Client: The target is the protein ACYPI000058, with this sequence: MASGVTVADACKKVYEEIKKDKKHRYVVFHIKDEKQIDIEVIGERNSTYDLFLEDLQKAGPQECRYGLFDFEYTHQCQGTSESSKKQKLFLLCWCPDTAKVKKKMVYSSSYDALKKSLVGVHKAFQATDHSEASQEVIEEKLSPPTDSKNIST

The starting binder is: FEYLERLLLRSFNALMRKLRRVQKKKDFSERDVDRLERYAQKAVGILEKALDEVAADSDDEEMIRELREDIRLFEEFFAHRIAQLRRALNQ

Predicted starting complex, target first:
């Protein structure tokens, strides 16, 4: 079901600021009046993943949100002690099991429009509880399939 | 009406989990989609029956209308997603 929800220009702007300028760590979006995806919270560059999860959940257990987080991890170079930092931008549709059914439907239906607007996002996930959104689970889904990594954000 | 709202919520959550499992399969079958469709139809039937029972004993017409619309949207939401999966099988 296409929802007709639009994406505010501000969302694309903050995405570019994170992607290109590394100005912020994350952003939380909401759907305003079931009509437009807009910015709710911007996380500073020194923010932790836990702050991101806190902001996603701040509206309460009956609400859905979208989140965009710029995840950095360290890749150990083979045969040396050298490492490099990698950037992975991921999008998250936060629809807790306790959220109202209408809100879950609107957020789920509008997610493709958001994904299309944010060109170059590495991964997009859905989460219905804290476990599915946890840093450990997300890091595993973002990691290359072969090597274990040192990860810091 | 609390019971019915909880039943709607549990039914939605269960169907979404089933839908997500099918979507994650690279090689899901028409049997997978048919099973999902039957489960969705059964869930709608259970919800409609439960609402009819509550509506027979309630004078809150606005709440009844709201819940009936919620069930209709629930049905449309899953029907649309099931149709998407079925189109993908023909690709």
């Amino acid at each position: 079901m296409a929802s007709g929800v639009t994406v505010a220009d501000a969302c694309k702007k903050v995405y570019e600021e994170i992607k290109k300028d590394k100005k912020h760590r994350y952003v939380v979006f909401h759907i305003k009046d079931e009509k437009q995806i807009d910015i709710e919270v911007i996380g500073e560059r020194n923010s932790t993943y836990d702050l991101f999860l806190e902001d996603l959940q701040k509206a309460g257990p009956q609400e859905c949100r979208y989140g965009l987080f710029d995840f950095e991890y360290t890749h150990q170079c083979q045969g040396t002690s050298e490492s490099s930092k990698k950037q992975k931008l991921f999008l998250l549709c936060w629809c807790p099991d306790t959220a109202k059914v209408k809100k879950k439907m609107v957020y789920s239906s509008s997610y493709d429009a958001l994904k299309k607007s944010l060109v170059g996002v590495h991964k997009a996930f859905q989460a219905t509880d804290h476990s599915e959104a946890s840093q450990e689970v997300i890091e595993e889904k973002l990691s290359p399939p072969t090597d274990s990594k040192n990860i810091s954000t | 009406f609390e019971y019915l709202e909880r039943l709607l919520l549990r039914s939605f959550n269960a169907l979404m989990r089933k839908l997500r499992r099918v979507q994650k399969k690279k090689d899901f079958s028409e049997r997978d989609v048919d099973r999902l469709e039957r489960y969705a139809q059964k869930a709608v039937g259970i919800l409609e029956k439960a609402l009819d029972e509550v509506a027979a004993d309630s004078d809150d017409e606005e709440m009844i209308r709201e819940l009936r619309e919620d069930i209709r949207l629930f049905e449309e939401f899953f029907a649309h997603r099931i149709a998407q999966l079925r189109r993908a099988l023909n690709q």

Consultant: All structures and effects on binding here are computed estimates, and none has been tested by experiment.

Client: The first mutant is L9Q+R20I+K42R. In the binder's first helix, Leu9 rests against target Val101 and Arg20 forms a salt bridge with target Glu132. Lys42, in the second helix, has no stable contact. Would this be preferred over the starting design?

Consultant: No, the start is predicted to bind better and remains the incumbent. Gln9 hydrogen-bonds to the target backbone from Asp97 to Ala99, and binder Arg17 pairs with Asp97, but Ile20 only grazes the target and Arg42 stays free. The new polar contacts may not repay the lost Glu132 bridge.

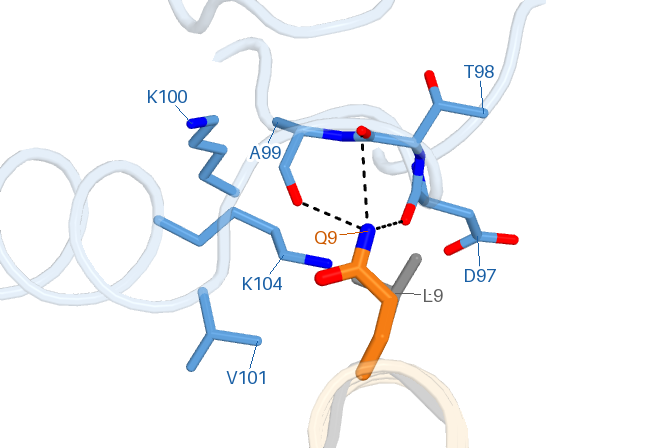
L9Q beside target Asp97, Thr98, Ala99 and Val101, with the old side chain gray, the new one orange and target residues blue. The close-ups each come from a single predicted structure, whose polar contacts are dashed; the text follows the consensus of the predictions, so the two can differ.

Client: D70F+F77T+R81N changes the third helix, where Asp70 pairs with target Lys102, Phe77 lies against target Met105 and Ser108, and Arg81 hydrogen-bonds to that serine. Does affinity survive?

Consultant: No, predicted affinity drops sharply, and no reliable bound arrangement emerges. Removing a charge pair, an aromatic ring and hydrogen bonds together probably leaves this helix little grip.

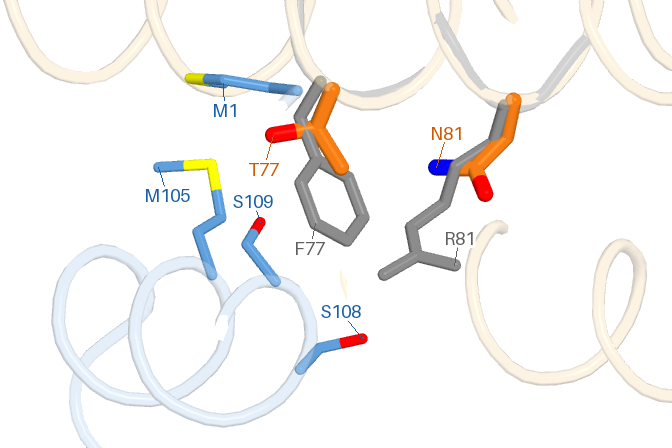
F77T and R81N overlaid on the incumbent's pose, near target Met105 and Ser108.

Client: Consider L8E+F12D+R17I+L73K. Leu8 contacts target Val101, Phe12 sits against Val101, Lys104 and Met105, Arg17 brushes Asp97, and Leu73 meets Met105. Does the binder do better?

Consultant: No, it is predicted to do far worse, with no dependable placement. Charged groups replace the greasy side chains covering target Val101 and Met105, and stripping water from charges to bury them there is likely costly.

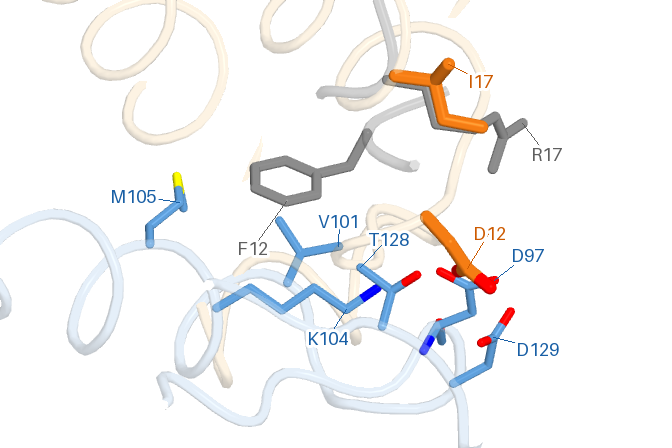
F12D and R17I overlaid on the incumbent's pose, near target Asp97, Val101, Lys104 and Met105.

Client: In R20I+K24E+F74M, Arg20 gives up its bridge to target Glu132. Lys24 has no lasting partner, and Phe74 just reaches target Met105. Would this be favored over the incumbent?

Consultant: Yes, it is predicted to bind better and becomes the incumbent. Glu24 forms a salt bridge with target Lys141, Ile20 settles against Gln126, and Met74 stays peripheral. Binder Arg17 pairs with target Asp97, while binder His80 loses a hydrogen bond to Met1. R20I also appeared in a losing mutant, so the charge reversal at 24 is an appealing explanation, though it isn't isolated.

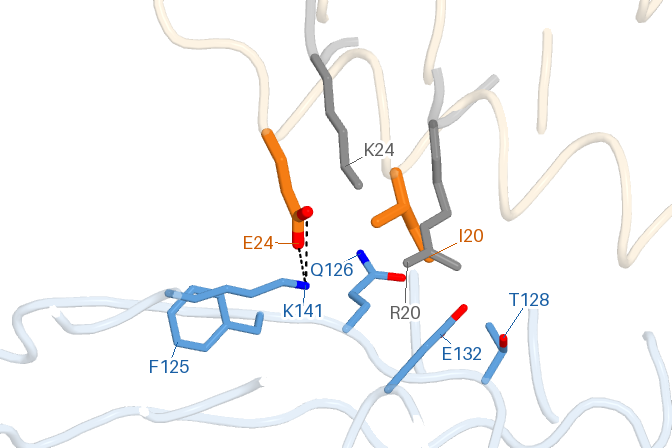
R20I and K24E with target Gln126, Glu132 and Lys141.

Client: What about L8M+R17K+D70T? Leu8 now lacks a stable contact, Arg17 bridges target Asp97, Asp129 and Glu132 and hydrogen-bonds to Thr128, and Asp70 pairs with Lys102. Is affinity preserved?

Consultant: No, modelled affinity falls. Lys17 only skims target Thr128 and Glu132, Met8 skims Val101, and Thr70 touches Val101 and Lys102 without a charge to offer. Losing salt bridges on both helices is the likely cost.

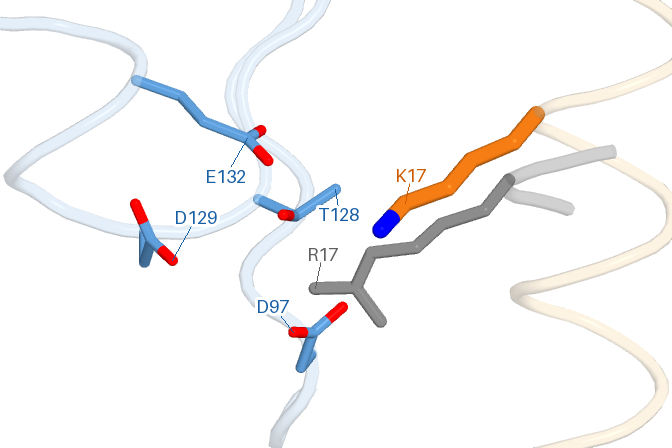
R17K with target Asp97, Thr128, Asp129 and Glu132.

Client: L9G+R17Y+I20L alters Leu9, now lightly touching the target around Val101, Arg17 at the acidic cluster, and Ile20 against target Gln126. Does binding improve?

Consultant: No, it is predicted to be much worse. The binder shifts: Gly9's backbone hydrogen-bonds to target Lys104 and Leu20 still meets Gln126, but Tyr17 finds no partner and Glu24 loses target Lys141. Tyrosine cannot supply the positive charge that suits the cluster, and glycine may destabilize the helix.

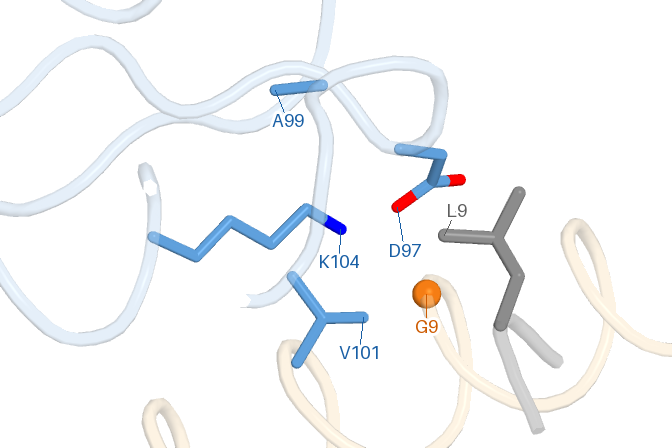
L9G with target Asp97, Ala99, Val101 and Lys104.

Client: Next is M16L+R17K+I82V+Q84K. Met16 grazes target Ser108 and Gln126, Arg17 holds the acidic cluster, Ile82 has no regular contact, and Gln84 just reaches target Asp112. Would it be preferred?

Consultant: Yes, predicted binding is better, making this the incumbent. Leu16 nestles against target Thr128, Lys84 pairs with Asp112, and Val82 stays free. Binder Glu24 adds contacts with target Phe125 and the Gln126 backbone. Here Lys17 keeps the bridges to Asp97, Asp129 and Glu132, so its earlier poor contact evidently depended on context. Closer packing and the added charge pair plausibly both help.

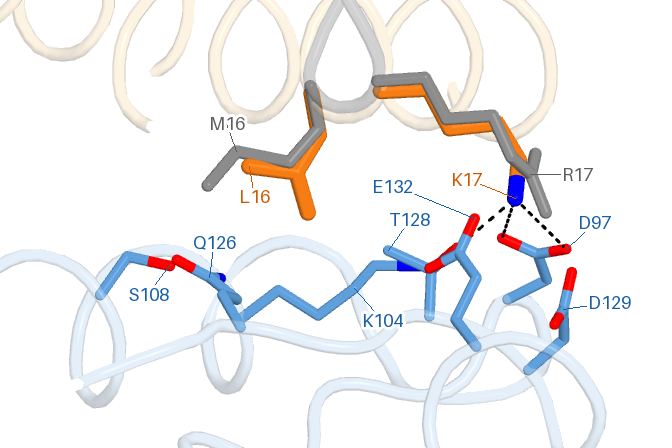
R17K and M16L with target Asp97, Thr128, Asp129 and Glu132.

Client: With L16I+I20H+F77Y, Leu16 starts against target Thr128, Ile20 against Gln126, and Phe77 against Met105 and Ser108. Is affinity left intact?

Consultant: No, computed affinity falls steeply, and the binder has no convincing position. The mutations look modest, but isoleucine branches nearer the backbone, while histidine and tyrosine bring polar groups to packed surfaces. Any could disturb the fit.

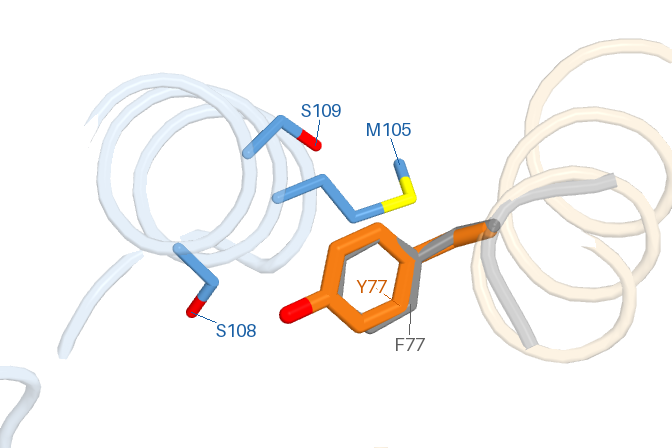
F77Y overlaid on the incumbent's pose, near target Met105, Ser108 and Ser109.

Client: L9Y+L16Y+E24R replaces Leu9 at the edge of target Val101, Leu16 on Thr128, and Glu24, which contacts Phe125, Gln126 and Lys141. Is this a better binder?

Consultant: No, a far worse one by prediction. Tyr9 lies along target Ala99 to Val101, and Tyr16 against Ser108 and Thr128. However, Arg24 puts positive charge beside target Lys141, and binder Lys17 loses Asp129 and Glu132. The electrostatic damage seems to outweigh the extra packing.

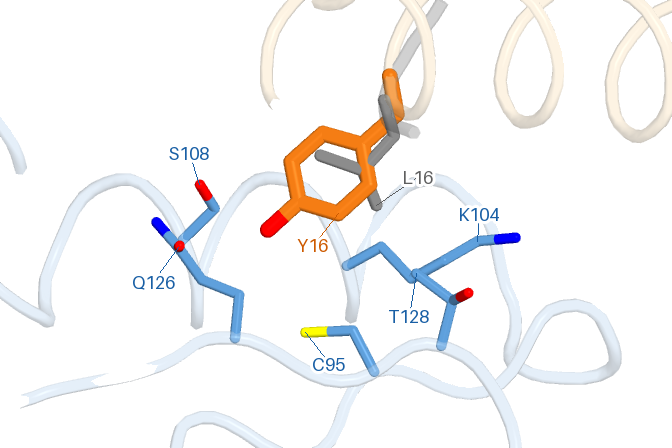
L16Y with target Lys104, Ser108, Gln126 and Thr128.

Client: Take L9E+L16H+F77P. Again Leu9 borders target Val101, Leu16 meets Thr128, and Phe77 covers Met105 and Ser108. Would it beat the incumbent?

Consultant: No, the incumbent is predicted to bind far better, and the mutant has no trustworthy pose. Proline removes the aromatic ring and probably distorts the third helix, while the other mutations make nonpolar positions polar.

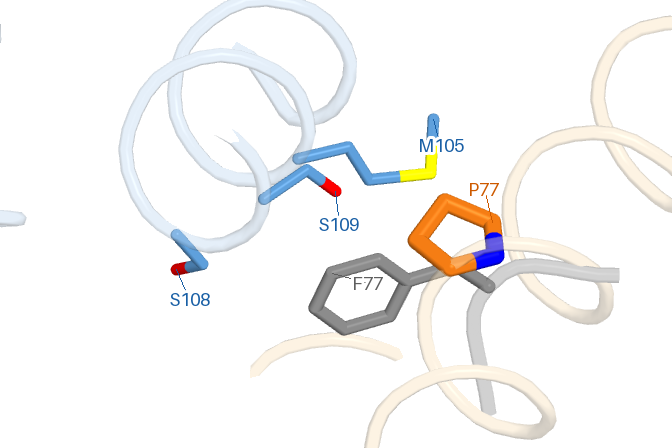
F77P overlaid on the incumbent's pose, near target Met105 and Ser108.

Client: L9V+E24L+D70E+F77M changes Leu9 near target Val101, Phe77 on Met105 and Ser108, and the partners of target Lys141 and Lys102, Glu24 and Asp70. Does affinity hold?

Consultant: No, a large drop is predicted. Val9 meets target Val101, Leu24 meets Glu132 and Val137, and Met77 meets Met1, Met105 and Ser108. Yet Leu24 reaches Lys141 only through a backbone hydrogen bond, and Glu70 touches Lys102 without a salt bridge. Geometry seems to matter as well as charge.

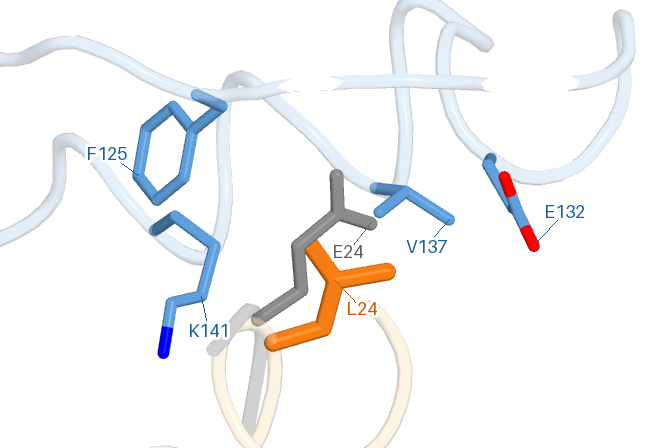
E24L near target Glu132, Val137 and Lys141, with the old binder overlaid on the new pose.

Client: In K17R+I20L+E24K, the old residues are Lys17 at the target's acidic cluster, Ile20 on Gln126, and Glu24 paired with Lys141. Does it bind better?

Consultant: No, far worse in the prediction. The binder sits differently, with Leu20 against target Asp112 and neither Arg17 nor Lys24 engaged. Arginine served at 17 before, so suspicion falls more on losing the acid at 24, with I20L possibly contributing.

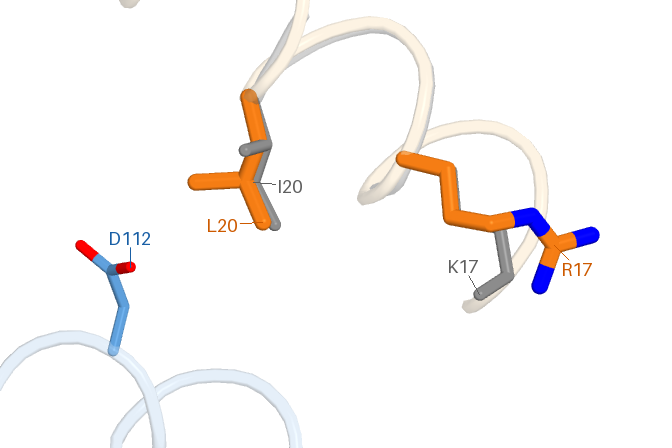
K17R and I20L with target Asp112, the old binder overlaid on the new pose.

Client: How about L9K+F77Y+R81L? Leu9 brushes target Val101 and Lys104, Phe77 rests on Met105 and Ser108, and Arg81 now pairs with Asp112. Would it be preferred?

Consultant: No, the incumbent is strongly favored, and no credible complex is predicted. Lys9 could be repelled by target Lys104, Leu81 cannot form a salt bridge, and Tyr77's hydroxyl may fit poorly.

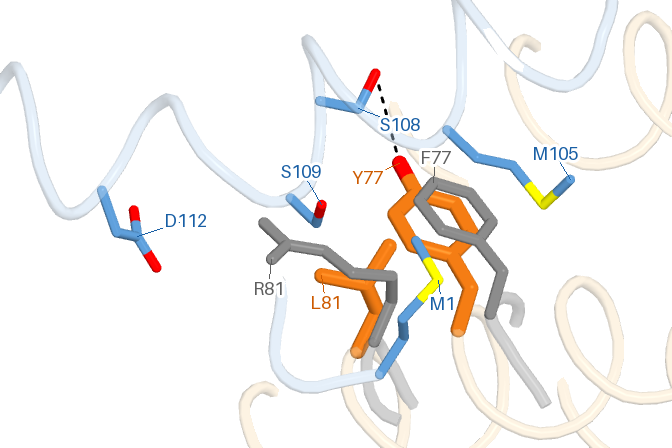
F77Y and R81L with target Met105, Ser108 and Asp112.

Client: L16F+D70P+L73W replaces Leu16 on target Thr128, Asp70 paired with Lys102, and Leu73 on Met105. Is affinity maintained?

Consultant: No, predicted affinity drops greatly. In a different pose, Phe16 meets target Ser109, Pro70 meets Val101 and Lys102, and Trp73 spans Lys102, Met105 and Val106. The bulky rings may force the rearrangement, while proline sacrifices the salt bridge and likely strains the helix.

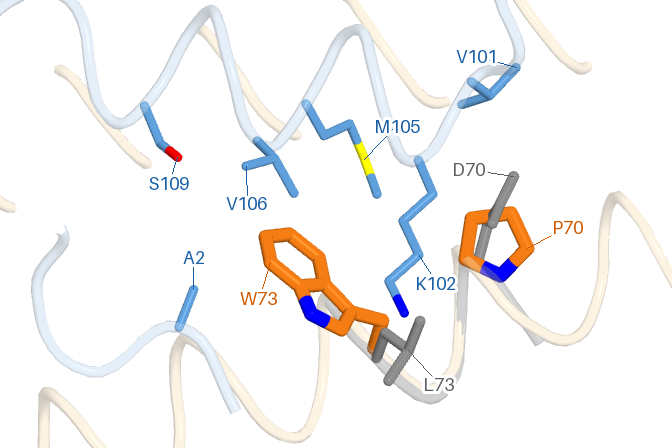
L73W and D70P near target Lys102, Met105 and Val106, with the old binder overlaid on the new pose.

Client: For I20L+F77H+R81S, Ile20 contacts target Gln126, Phe77 contacts Met105 and Ser108, and Arg81 bridges to Asp112. Is binding stronger?

Consultant: No, it is expected to be far weaker. His77 keeps target Ser108 but loses Met105, Leu20 only skims Gln126 and Thr128, and Ser81 has no partner. A smaller, more polar ring probably covers the methionine poorly, compounding the other losses.

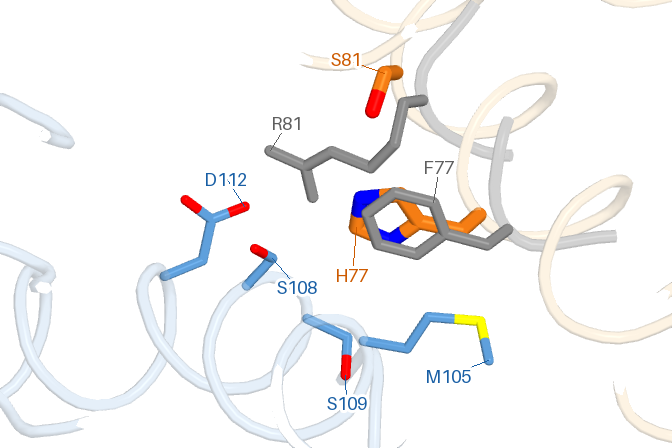
F77H and R81S with target Met105, Ser108 and Asp112.

Client: L16D+L73N+F77Y changes Leu16, on target Thr128, and Leu73 and Phe77, which share Met105. Would it be favored over the incumbent?

Consultant: No, the incumbent is predicted to bind much better. The binder relocates: Asp16 pairs with target Lys104, Asn73 hydrogen-bonds to the Ser109 backbone, and Tyr77 meets Ser108 and Gln126. These contacts apparently cannot replace the nonpolar cover over Met105.

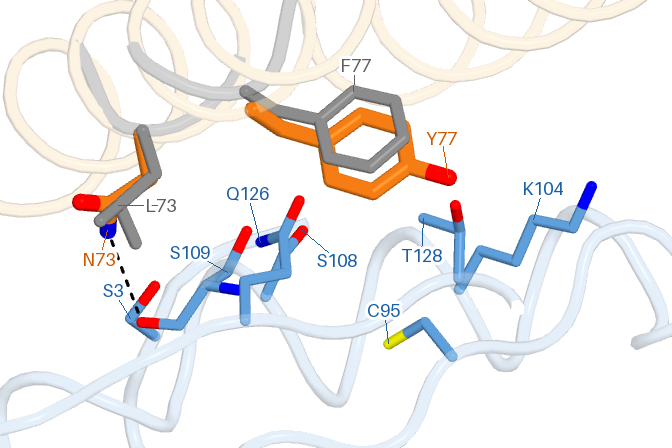
F77Y and L73N near target Ser108, Ser109 and Gln126, with the old binder overlaid on the new pose.

Client: In E2P+E66D+R81Q, Glu2 and Glu66 have no lasting target contact, while Arg81 pairs with target Asp112. Does affinity stay the same?

Consultant: No, predicted affinity actually increases, and this becomes the incumbent. Pro2 and Asp66 remain free, Gln81 only grazes target Ser108 and Ser109, and binder Glu24 loses target Phe125 and Gln126. The contacts don't explain the gain, although binder Lys84 still pairs with Asp112, which may make Arg81 dispensable.

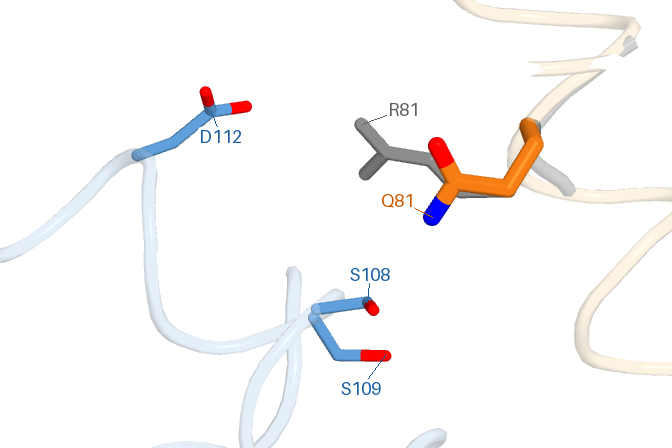
R81Q with target Ser108, Ser109 and Asp112.

Client: Which design is best overall?

Consultant: That one, which combines R20I+K24E+F74M, M16L+R17K+I82V+Q84K and E2P+E66D+R81Q. It is predicted to bind far better than the start, with a confidently modelled interface. Its sequence is: FPYLERLLLRSFNALLKKLIRVQEKKDFSERDVDRLERYAQKAVGILEKALDEVAADSDDEEMIRDLREDIRLMEEFFAHQVAKLRRALNQ

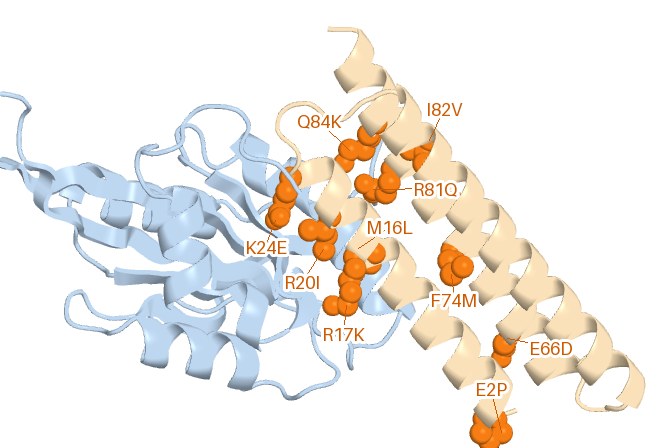
The final complex, with the target pale blue, the binder pale orange and side chains that differ from the start as orange spheres.

Client: What does this target want from a binder?

Consultant: The predictions favor a nonpolar center with matched charges around it, presented by the first and third helices. Binder Phe12, Leu73 and Phe77 cover target Met105, with Phe12 also reaching Val101 and Lys104. Medium-sized aliphatic residues, Leu16 and Ile20, suit target Thr128 and Gln126, and binder Asn13 hydrogen-bonds to target Lys104 and the Asp97 backbone.

Around these, the favored designs have lysine or arginine at 17 for target Asp97, Asp129 and Glu132, glutamate at 24 for Lys141, aspartate at 70 for Lys102, and lysine at 84 for Asp112.

The predictions argue against polar or charged residues in the center, bulky rings at 16 or 73, positive charge at 24, and proline within the third helix. Every mutant replacing Phe77 fares far worse, even with tyrosine. Because mutations always come in groups, these preferences are inferred from patterns rather than established residue by residue.